Mutations in a nanobody against a nucleotidyltransferase domain protein

The target is a nucleotidyltransferase domain-containing protein from uncultured Adlercreutzia sp.

Target sequence: MAKIEKRYPLSLSDEYLDRVIDSIVGAVDTEQIYVFGSYARGEETPASDLDLYVVTDDDRGRFKCMDDIAWALMWMDMPKDVLANTVEEFNTRRKTLSAVESMVDREGVLLYG

Starting nanobody, numbered sequentially along the chain: DVQLVESGGGSVQAGGSLRLSCAASGKTFPIVPMGWFRQAPGKEREGVAAGRPSSGDTYYADSVKGRFTVSLDNAENTVYLQMNSLKPEDTALYYCAAHVLLPLDDGQVILRWYWGQGTQVTVSS

Predicted starting complex, target first:
Amino acid sequence: MAKIEKRYPLSLSDEYLDRVIDSIVGAVDTEQIYVFGSYARGEETPASDLDLYVVTDDDRGRFKCMDDIAWALMWMDMPKDVLANTVEEFNTRRKTLSAVESMVDREGVLLYG
Amino acid sequence: DVQLVESGGGSVQAGGSLRLSCAASGKTFPIVPMGWFRQAPGKEREGVAAGRPSSGDTYYADSVKGRFTVSLDNAENTVYLQMNSLKPEDTALYYCAAHVLLPLDDGQVILRWYWGQGTQVTVSS
């Protein structure tokens, strides 16, 4: 159950974002979902991908989790990039400036968790 | 790095059949779901059919169920859409789409969505 305010700076409707959240949460055990990249910075163009980072505690292995997410999001017709990692990996990698997780930590918009 | 290339579009009379193909080219890792969307003039893009290689699961929009069949050739990274009993309302630009797993420089894997450029299907009454 998410307690986070779901205001987002631009172009994506609350209904669309709720569908994204519900799809991912239905596919894997989800701790958090972030938007990052151009959508999080308010710099997106029509050509921009929606960049999503999923923090998961699902123990089925990365391939199975990513395959389930890919199928759940197949119906969303917008370009998407999805990364997923465990809570432990996210917390470790967010401390490393060259890791994408530090960018998520710095500028990501929390959608869920 | 990955391109989806559609083929098989064209013009056909109502009641006819067409088969679309979409091949993923470039360096790819295991292809996860692939499928088809379409957009008719003045309408929103809609999902048509998709397949999931890991399970064999398929999806079909209600408007095409029973008439269209999606199939995948995992060895060739190719998805097909067999379209039978075509109707004028099936006229649209048909796009292939896929989620692809790609390695990143830091050893992580990203799931990335790709679109093709589309192939036109026109059904005359």

Every structure and binding change here is a computed prediction, not a measurement.

1. Problem: Does Leu101Ile, in the binder's CDR3, improve binding to the target? Solution: No, it is predicted to be roughly neutral. Both isomers rest against Phe63 and Met66 on a target helix, so either hydrophobic shape seems to serve. The starting design remains the reference, the best so far, on which each variant is built and judged.

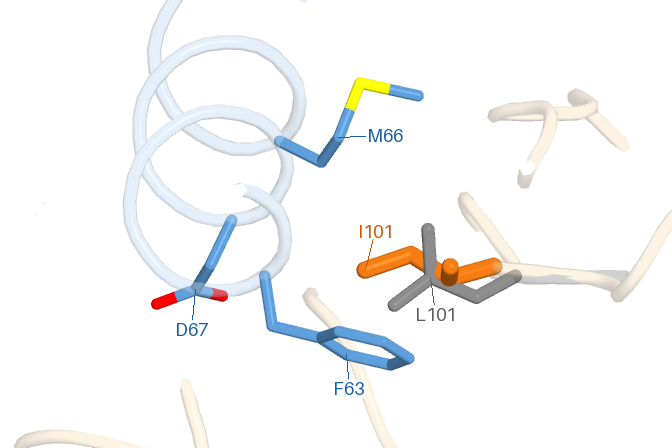
Leu101Ile, with the old side chain gray, the new one orange, and target Phe63, Met66 and Asp67 blue. Only one of the repeated predictions is pictured each time, with dashes for its possible hydrogen bonds; the description keeps to bonds found in a majority of the models.

2. Problem: Do Arg52Tyr in CDR2 and Val109Ser and Ile110Tyr in CDR3 disrupt association with the target? Solution: Yes, predicted association is severely disrupted. Tyr52 keeps arginine's contact with target Trp71 but forfeits its salt bridges to Asp67 and Asp68. Ser109 gains a backbone hydrogen bond to target Arg62, and Tyr110 still meets target Asp81 and Leu83. The lost charge may contribute, but no mutation is isolated.

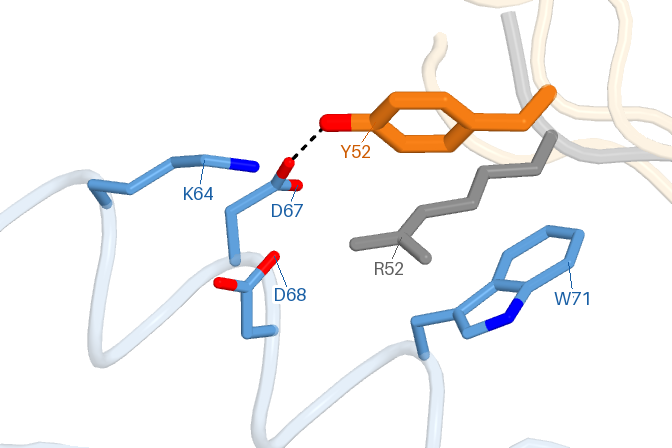
Arg52Tyr with target Lys64, Asp67, Asp68 and Trp71.

3. Problem: Would Gly51Gln, Arg52Phe and Leu101Ser leave the nanobody binding any differently from the reference? Solution: Yes, more weakly in the prediction. Phe52 lies against the target helix without salt bridges, small polar Ser101 lets go of target Phe63 and Met66, and Gln51 finds no lasting partner. The binder shifts position, perhaps because two holds on that helix weaken together.

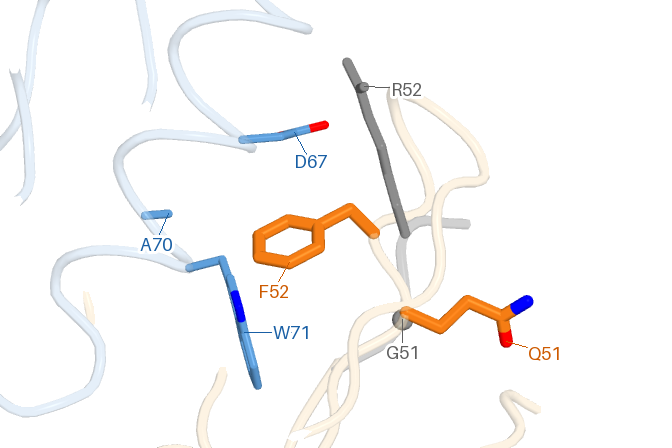
Arg52Phe and Gly51Gln with target Asp67, Ala70 and Trp71, the old binder overlaid on the new pose.

4. Problem: Would Tyr59Leu in CDR2 and Asp106Asn in CDR3 hurt how the binder sticks? Solution: No, no real effect is expected. Leu59 covers target Trp71 and Trp75 as tyrosine did. Neutral Asn106 gives up the salt bridge to target Arg93, which appears dispensable in this design.

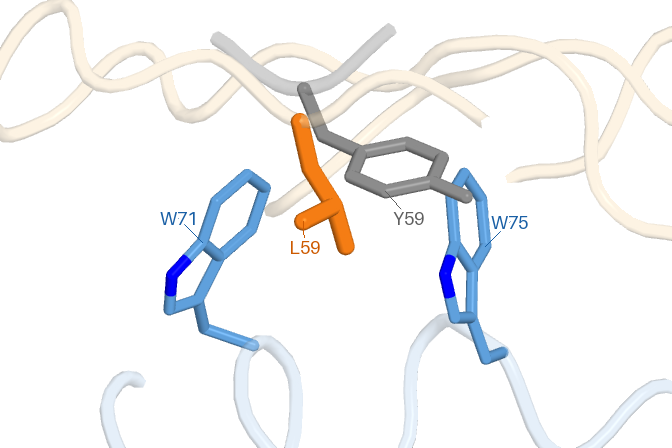
Tyr59Leu with target Trp71 and Trp75.

5. Problem: Do Asp106Gly and Arg112Lys, both in CDR3, improve binding? Solution: No, predicted binding stays about level. Gly106 also drops the bridge to target Arg93, while Lys112 preserves the positive charge paired with target Asp81.

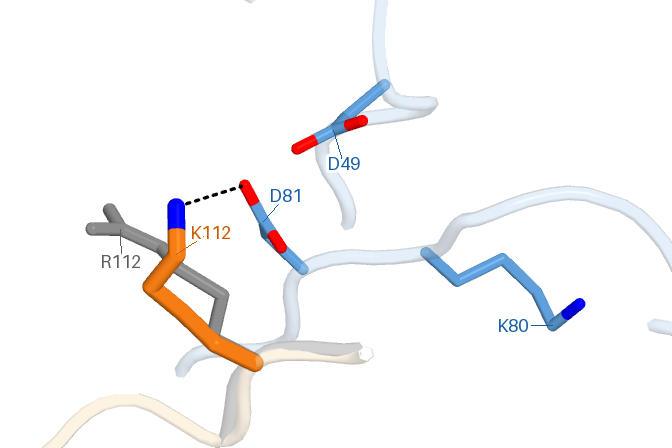
Arg112Lys with target Asp49, Lys80 and Asp81.

6. Problem: Does Pro33Met in CDR1, with Arg52Trp and Arg112Tyr, disrupt association? Solution: Yes, computed association is far poorer. In the reference, Pro33 fits against target Ala70, Trp71 and Met74, and both arginines pair with target aspartates. Added bulk and lost charge are plausible causes, but the variant cannot be placed reliably, so its contacts are unknown.

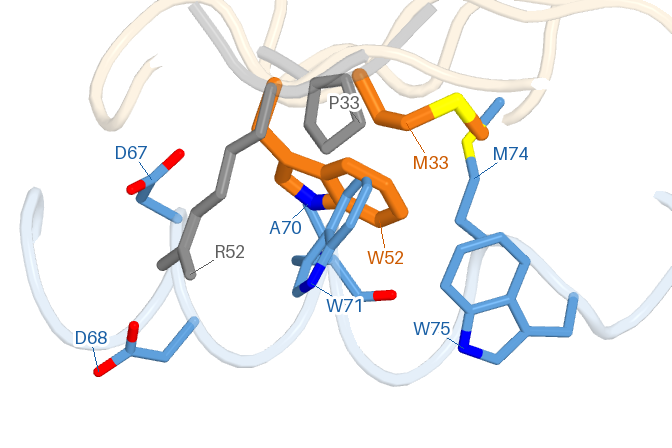
Arg52Trp and Pro33Met overlaid on the earlier pose, with target Asp67, Asp68, Ala70, Trp71 and Met74.

7. Problem: Would Gln108Ser in CDR3 change how the nanobody binds? Solution: Yes, it is predicted to bind more strongly. Serine gives up glutamine's hydrogen bond to target Asn85 and only grazes the surface. However, binder Asp106 gains contact with target Ala99 and backbone-mediated hydrogen bonds to Arg93 and Val100, suggesting that a smaller neighbor lets the loop settle. This variant becomes the reference.

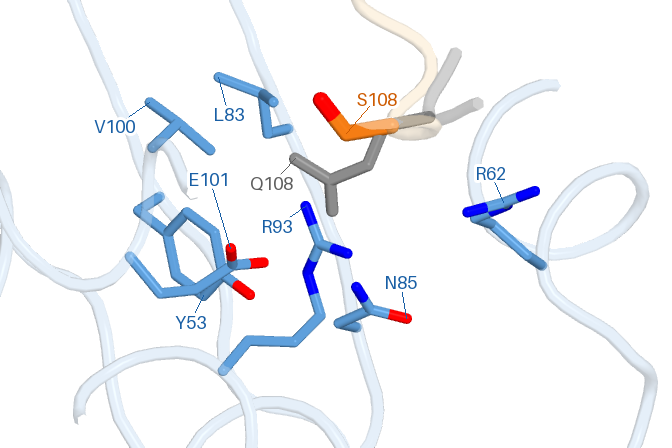
Gln108Ser with target Arg62, Leu83, Asn85, Arg93 and Val100.

8. Problem: Would Pro33Lys hurt how the binder sticks? Solution: Yes, it is predicted to hurt badly. Lysine keeps proline's contacts with target Ala70 and Trp71 and adds a salt bridge to Asp67. Yet binder Val32 loses target Ala70, and binder framework residue Phe37 loses target Trp75 and Asp77. Accommodating the long side chain probably costs more than the bridge returns.

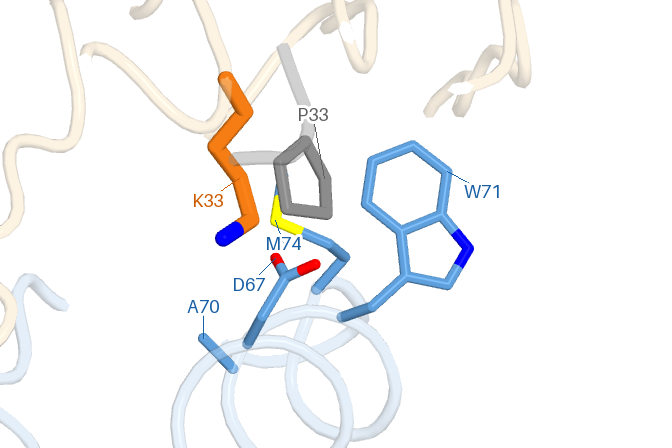
Pro33Lys with target Asp67, Ala70, Trp71 and Met74.

9. Problem: Do Tyr59Phe, Leu101Ile and Asp106Glu improve binding? Solution: No, they make predicted binding worse. Phe59 and Ile101 keep the same partners. Glu106 retains a backbone hydrogen bond to target Arg93 but loses the salt bridge and the contacts with Ala99 and Val100. Position 106 tolerated earlier mutations, so aspartate may matter only once Ser108 is present.

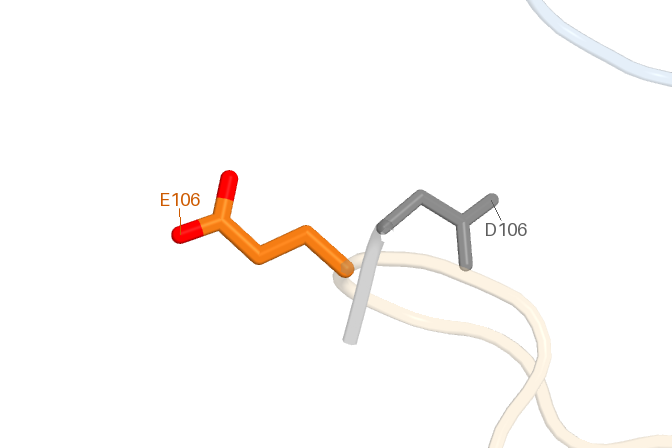
Asp106Glu, the old binder overlaid on the new pose, with no target residue near enough to draw.

10. Problem: Do Val32Ile, Pro33Leu and Arg52Ile disrupt association? Solution: Yes, modelled association falls sharply. These mutations enlarge two CDR1 residues that sat against target Ala70 and remove the charge facing Asp67 and Asp68. Crowding is possible, but the binder's placement is too uncertain to show a cause.

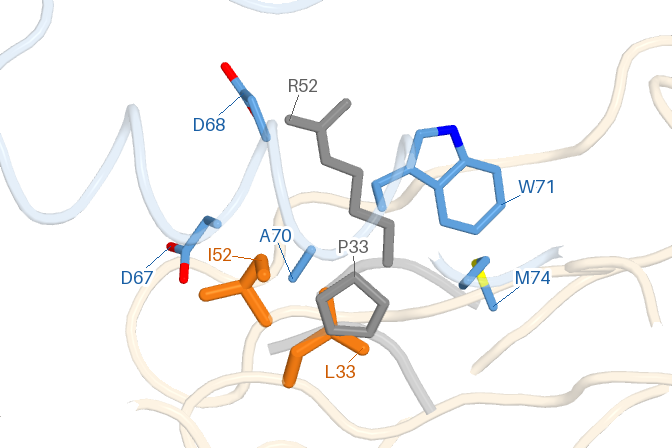
Pro33Leu and Arg52Ile with target Asp67, Asp68, Ala70, Trp71 and Met74.

11. Problem: Would Ala50Pro in CDR2, with Ile110Val, make the nanobody bind any differently? Solution: Yes, weaker binding is expected. Pro50 still touches target Trp71, Met74 and Trp75, and Val110 still touches target Asp81 and Leu83, but binder Val32 and Phe37 lose contacts. Proline may strain the backbone, although its effect is not isolated.

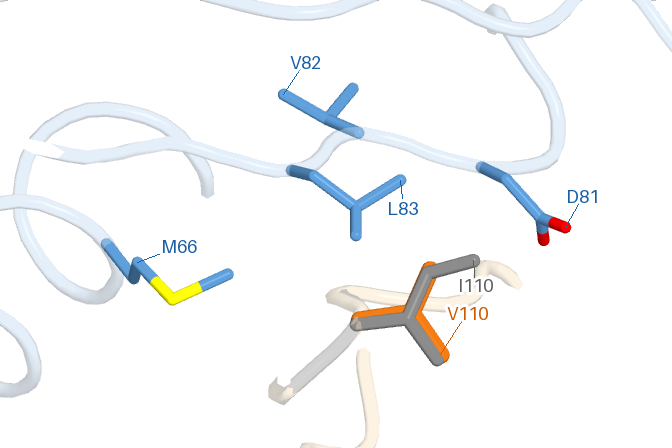
Ile110Val with target Met66, Asp81, Val82 and Leu83.

12. Problem: Would Arg52Val, with Leu111Phe and Trp113Lys in CDR3, hurt how the binder sticks? Solution: No, the prediction shows little change. Val52 loses the salt bridges, but Phe111 adds contact with target Met66 and Ile69. Lys113 trades packing against target Pro79 and Lys80 for hydrogen bonds to the backbone of Leu73, Met74 and Met76. These gains may offset the missing arginine.

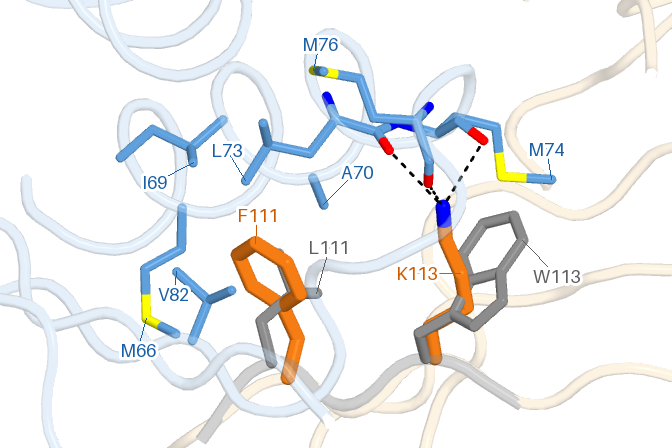
Trp113Lys and Leu111Phe with target Met66, Ile69, Leu73, Met74, Met76 and Val82.

13. Problem: Do Gly51Ile and Ile110Trp improve binding? Solution: No, computed binding worsens. Ile51, like glycine, scarcely reaches the target. Trp110 adds target Phe36 to its partners, but binder Phe37 loses target Asp77 and binder Asp106 loses target Ala99. The extra bulk may unsettle the wider fit.

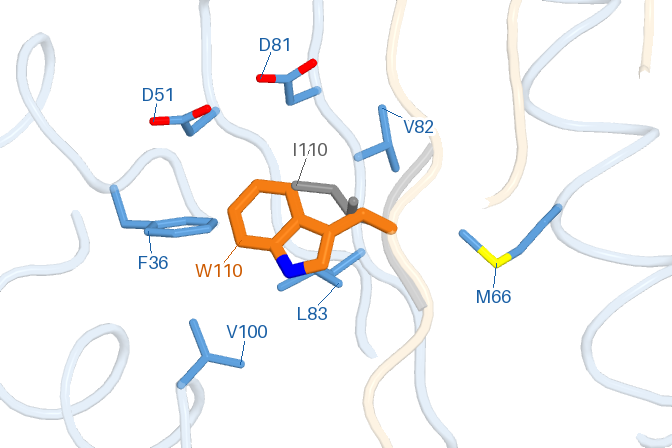
Ile110Trp with target Phe36, Asp81, Val82 and Leu83.

14. Problem: Do Ser108Arg and Leu111Asp disrupt association? Solution: Yes, a large loss is predicted. Arg108 stays peripheral, as serine was. Leu111 lay against target Ala70 and paired backbones with Val82. Asp111 still hydrogen-bonds to that valine but leaves the alanine and brings a negative charge near target Asp81. Repulsion and lost hydrophobic packing are likely contributors.

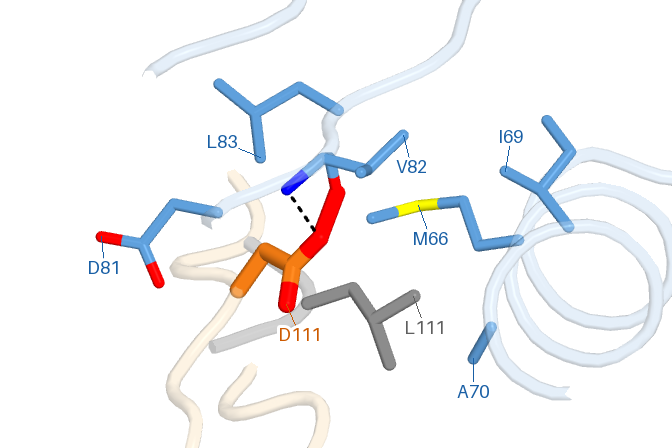
Leu111Asp with target Ile69, Ala70, Asp81 and Val82.

15. Problem: Would Val32Leu and Pro33Val leave the nanobody binding any differently? Solution: Yes, it is expected to bind more strongly. Val32 rested only on target Ala70, whereas Leu32 also reaches target Phe63, Met66 and Asp67. Compact Val33 keeps proline's partners. Broader coverage of the helix may explain the gain, and both mutations join Ser108 in the reference.

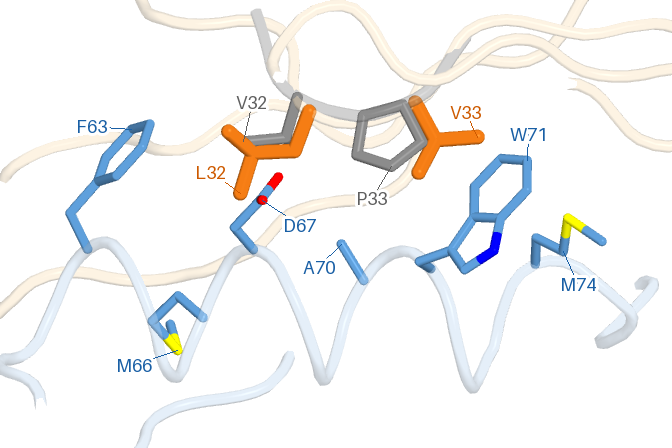
Val32Leu and Pro33Val with target Phe63, Met66, Asp67, Ala70 and Trp71.

16. Problem: Would Val109Ile, Ile110Val and Trp113Phe hurt how the binder sticks? Solution: No, they are actually predicted to help. Ile109 still meets target Arg62, and Val110 still meets target Asp81 and Leu83. Phe113 exchanges target Pro79 for Met78 while keeping its backbone pairing with Lys80. The smaller ring may suit this target loop, but the contacts do not single out a cause. All three mutations are kept.

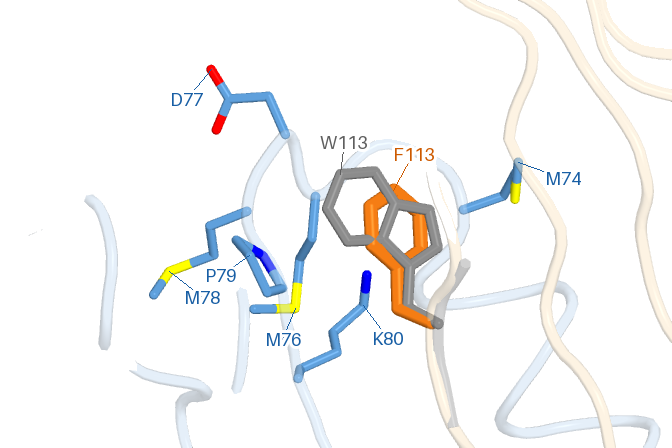
Trp113Phe with target Met74, Met78, Pro79 and Lys80.

The best design overall carries Val32Leu, Pro33Val, Gln108Ser, Val109Ile, Ile110Val and Trp113Phe. It is predicted to bind far better than the start, with a confidently modelled interface.

Final sequence: DVQLVESGGGSVQAGGSLRLSCAASGKTFPILVMGWFRQAPGKEREGVAAGRPSSGDTYYADSVKGRFTVSLDNAENTVYLQMNSLKPEDTALYYCAAHVLLPLDDGSIVLRFYWGQGTQVTVSS

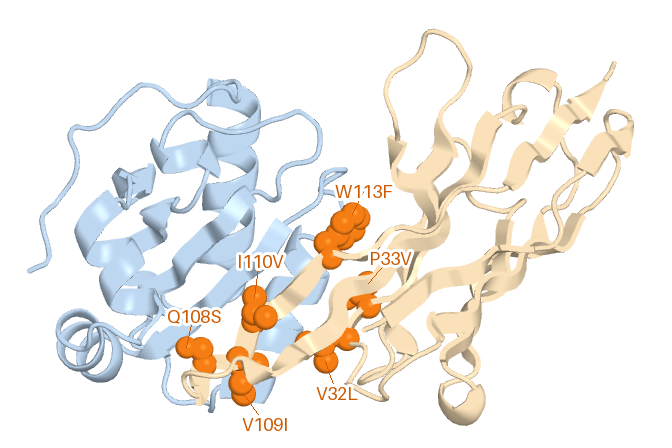
The final complex, with the target pale blue, the binder pale orange and the mutated side chains as orange spheres.

Along the target helix from Phe63 to Trp71, the predictions favor hydrophobic coverage: leucine at binder position 32, compact valine or proline at 33, and leucine or isoleucine at 101. Binder Arg52 complements target Asp67 and Asp68, and every variant replacing it fares worse except one with new contacts at 111 and 113.

Along the target strand from Lys80 to Leu83, they favor backbone pairing through binder positions 111 and 113, with a hydrophobic side chain at 111 and, in the best combination, phenylalanine at 113. Modest aliphatic residues suit binder positions 109 and 110, and a positive charge at 112 matches target Asp81. Binder Ser108 appears to help Asp106 engage target Arg93 and Val100.

The predictions argue against lysine at binder position 33. Less certainly, since these mutations come in groups, they also disfavor methionine or leucine there, proline at 50, large residues at 51, aromatics at 110 and a negative charge at 111.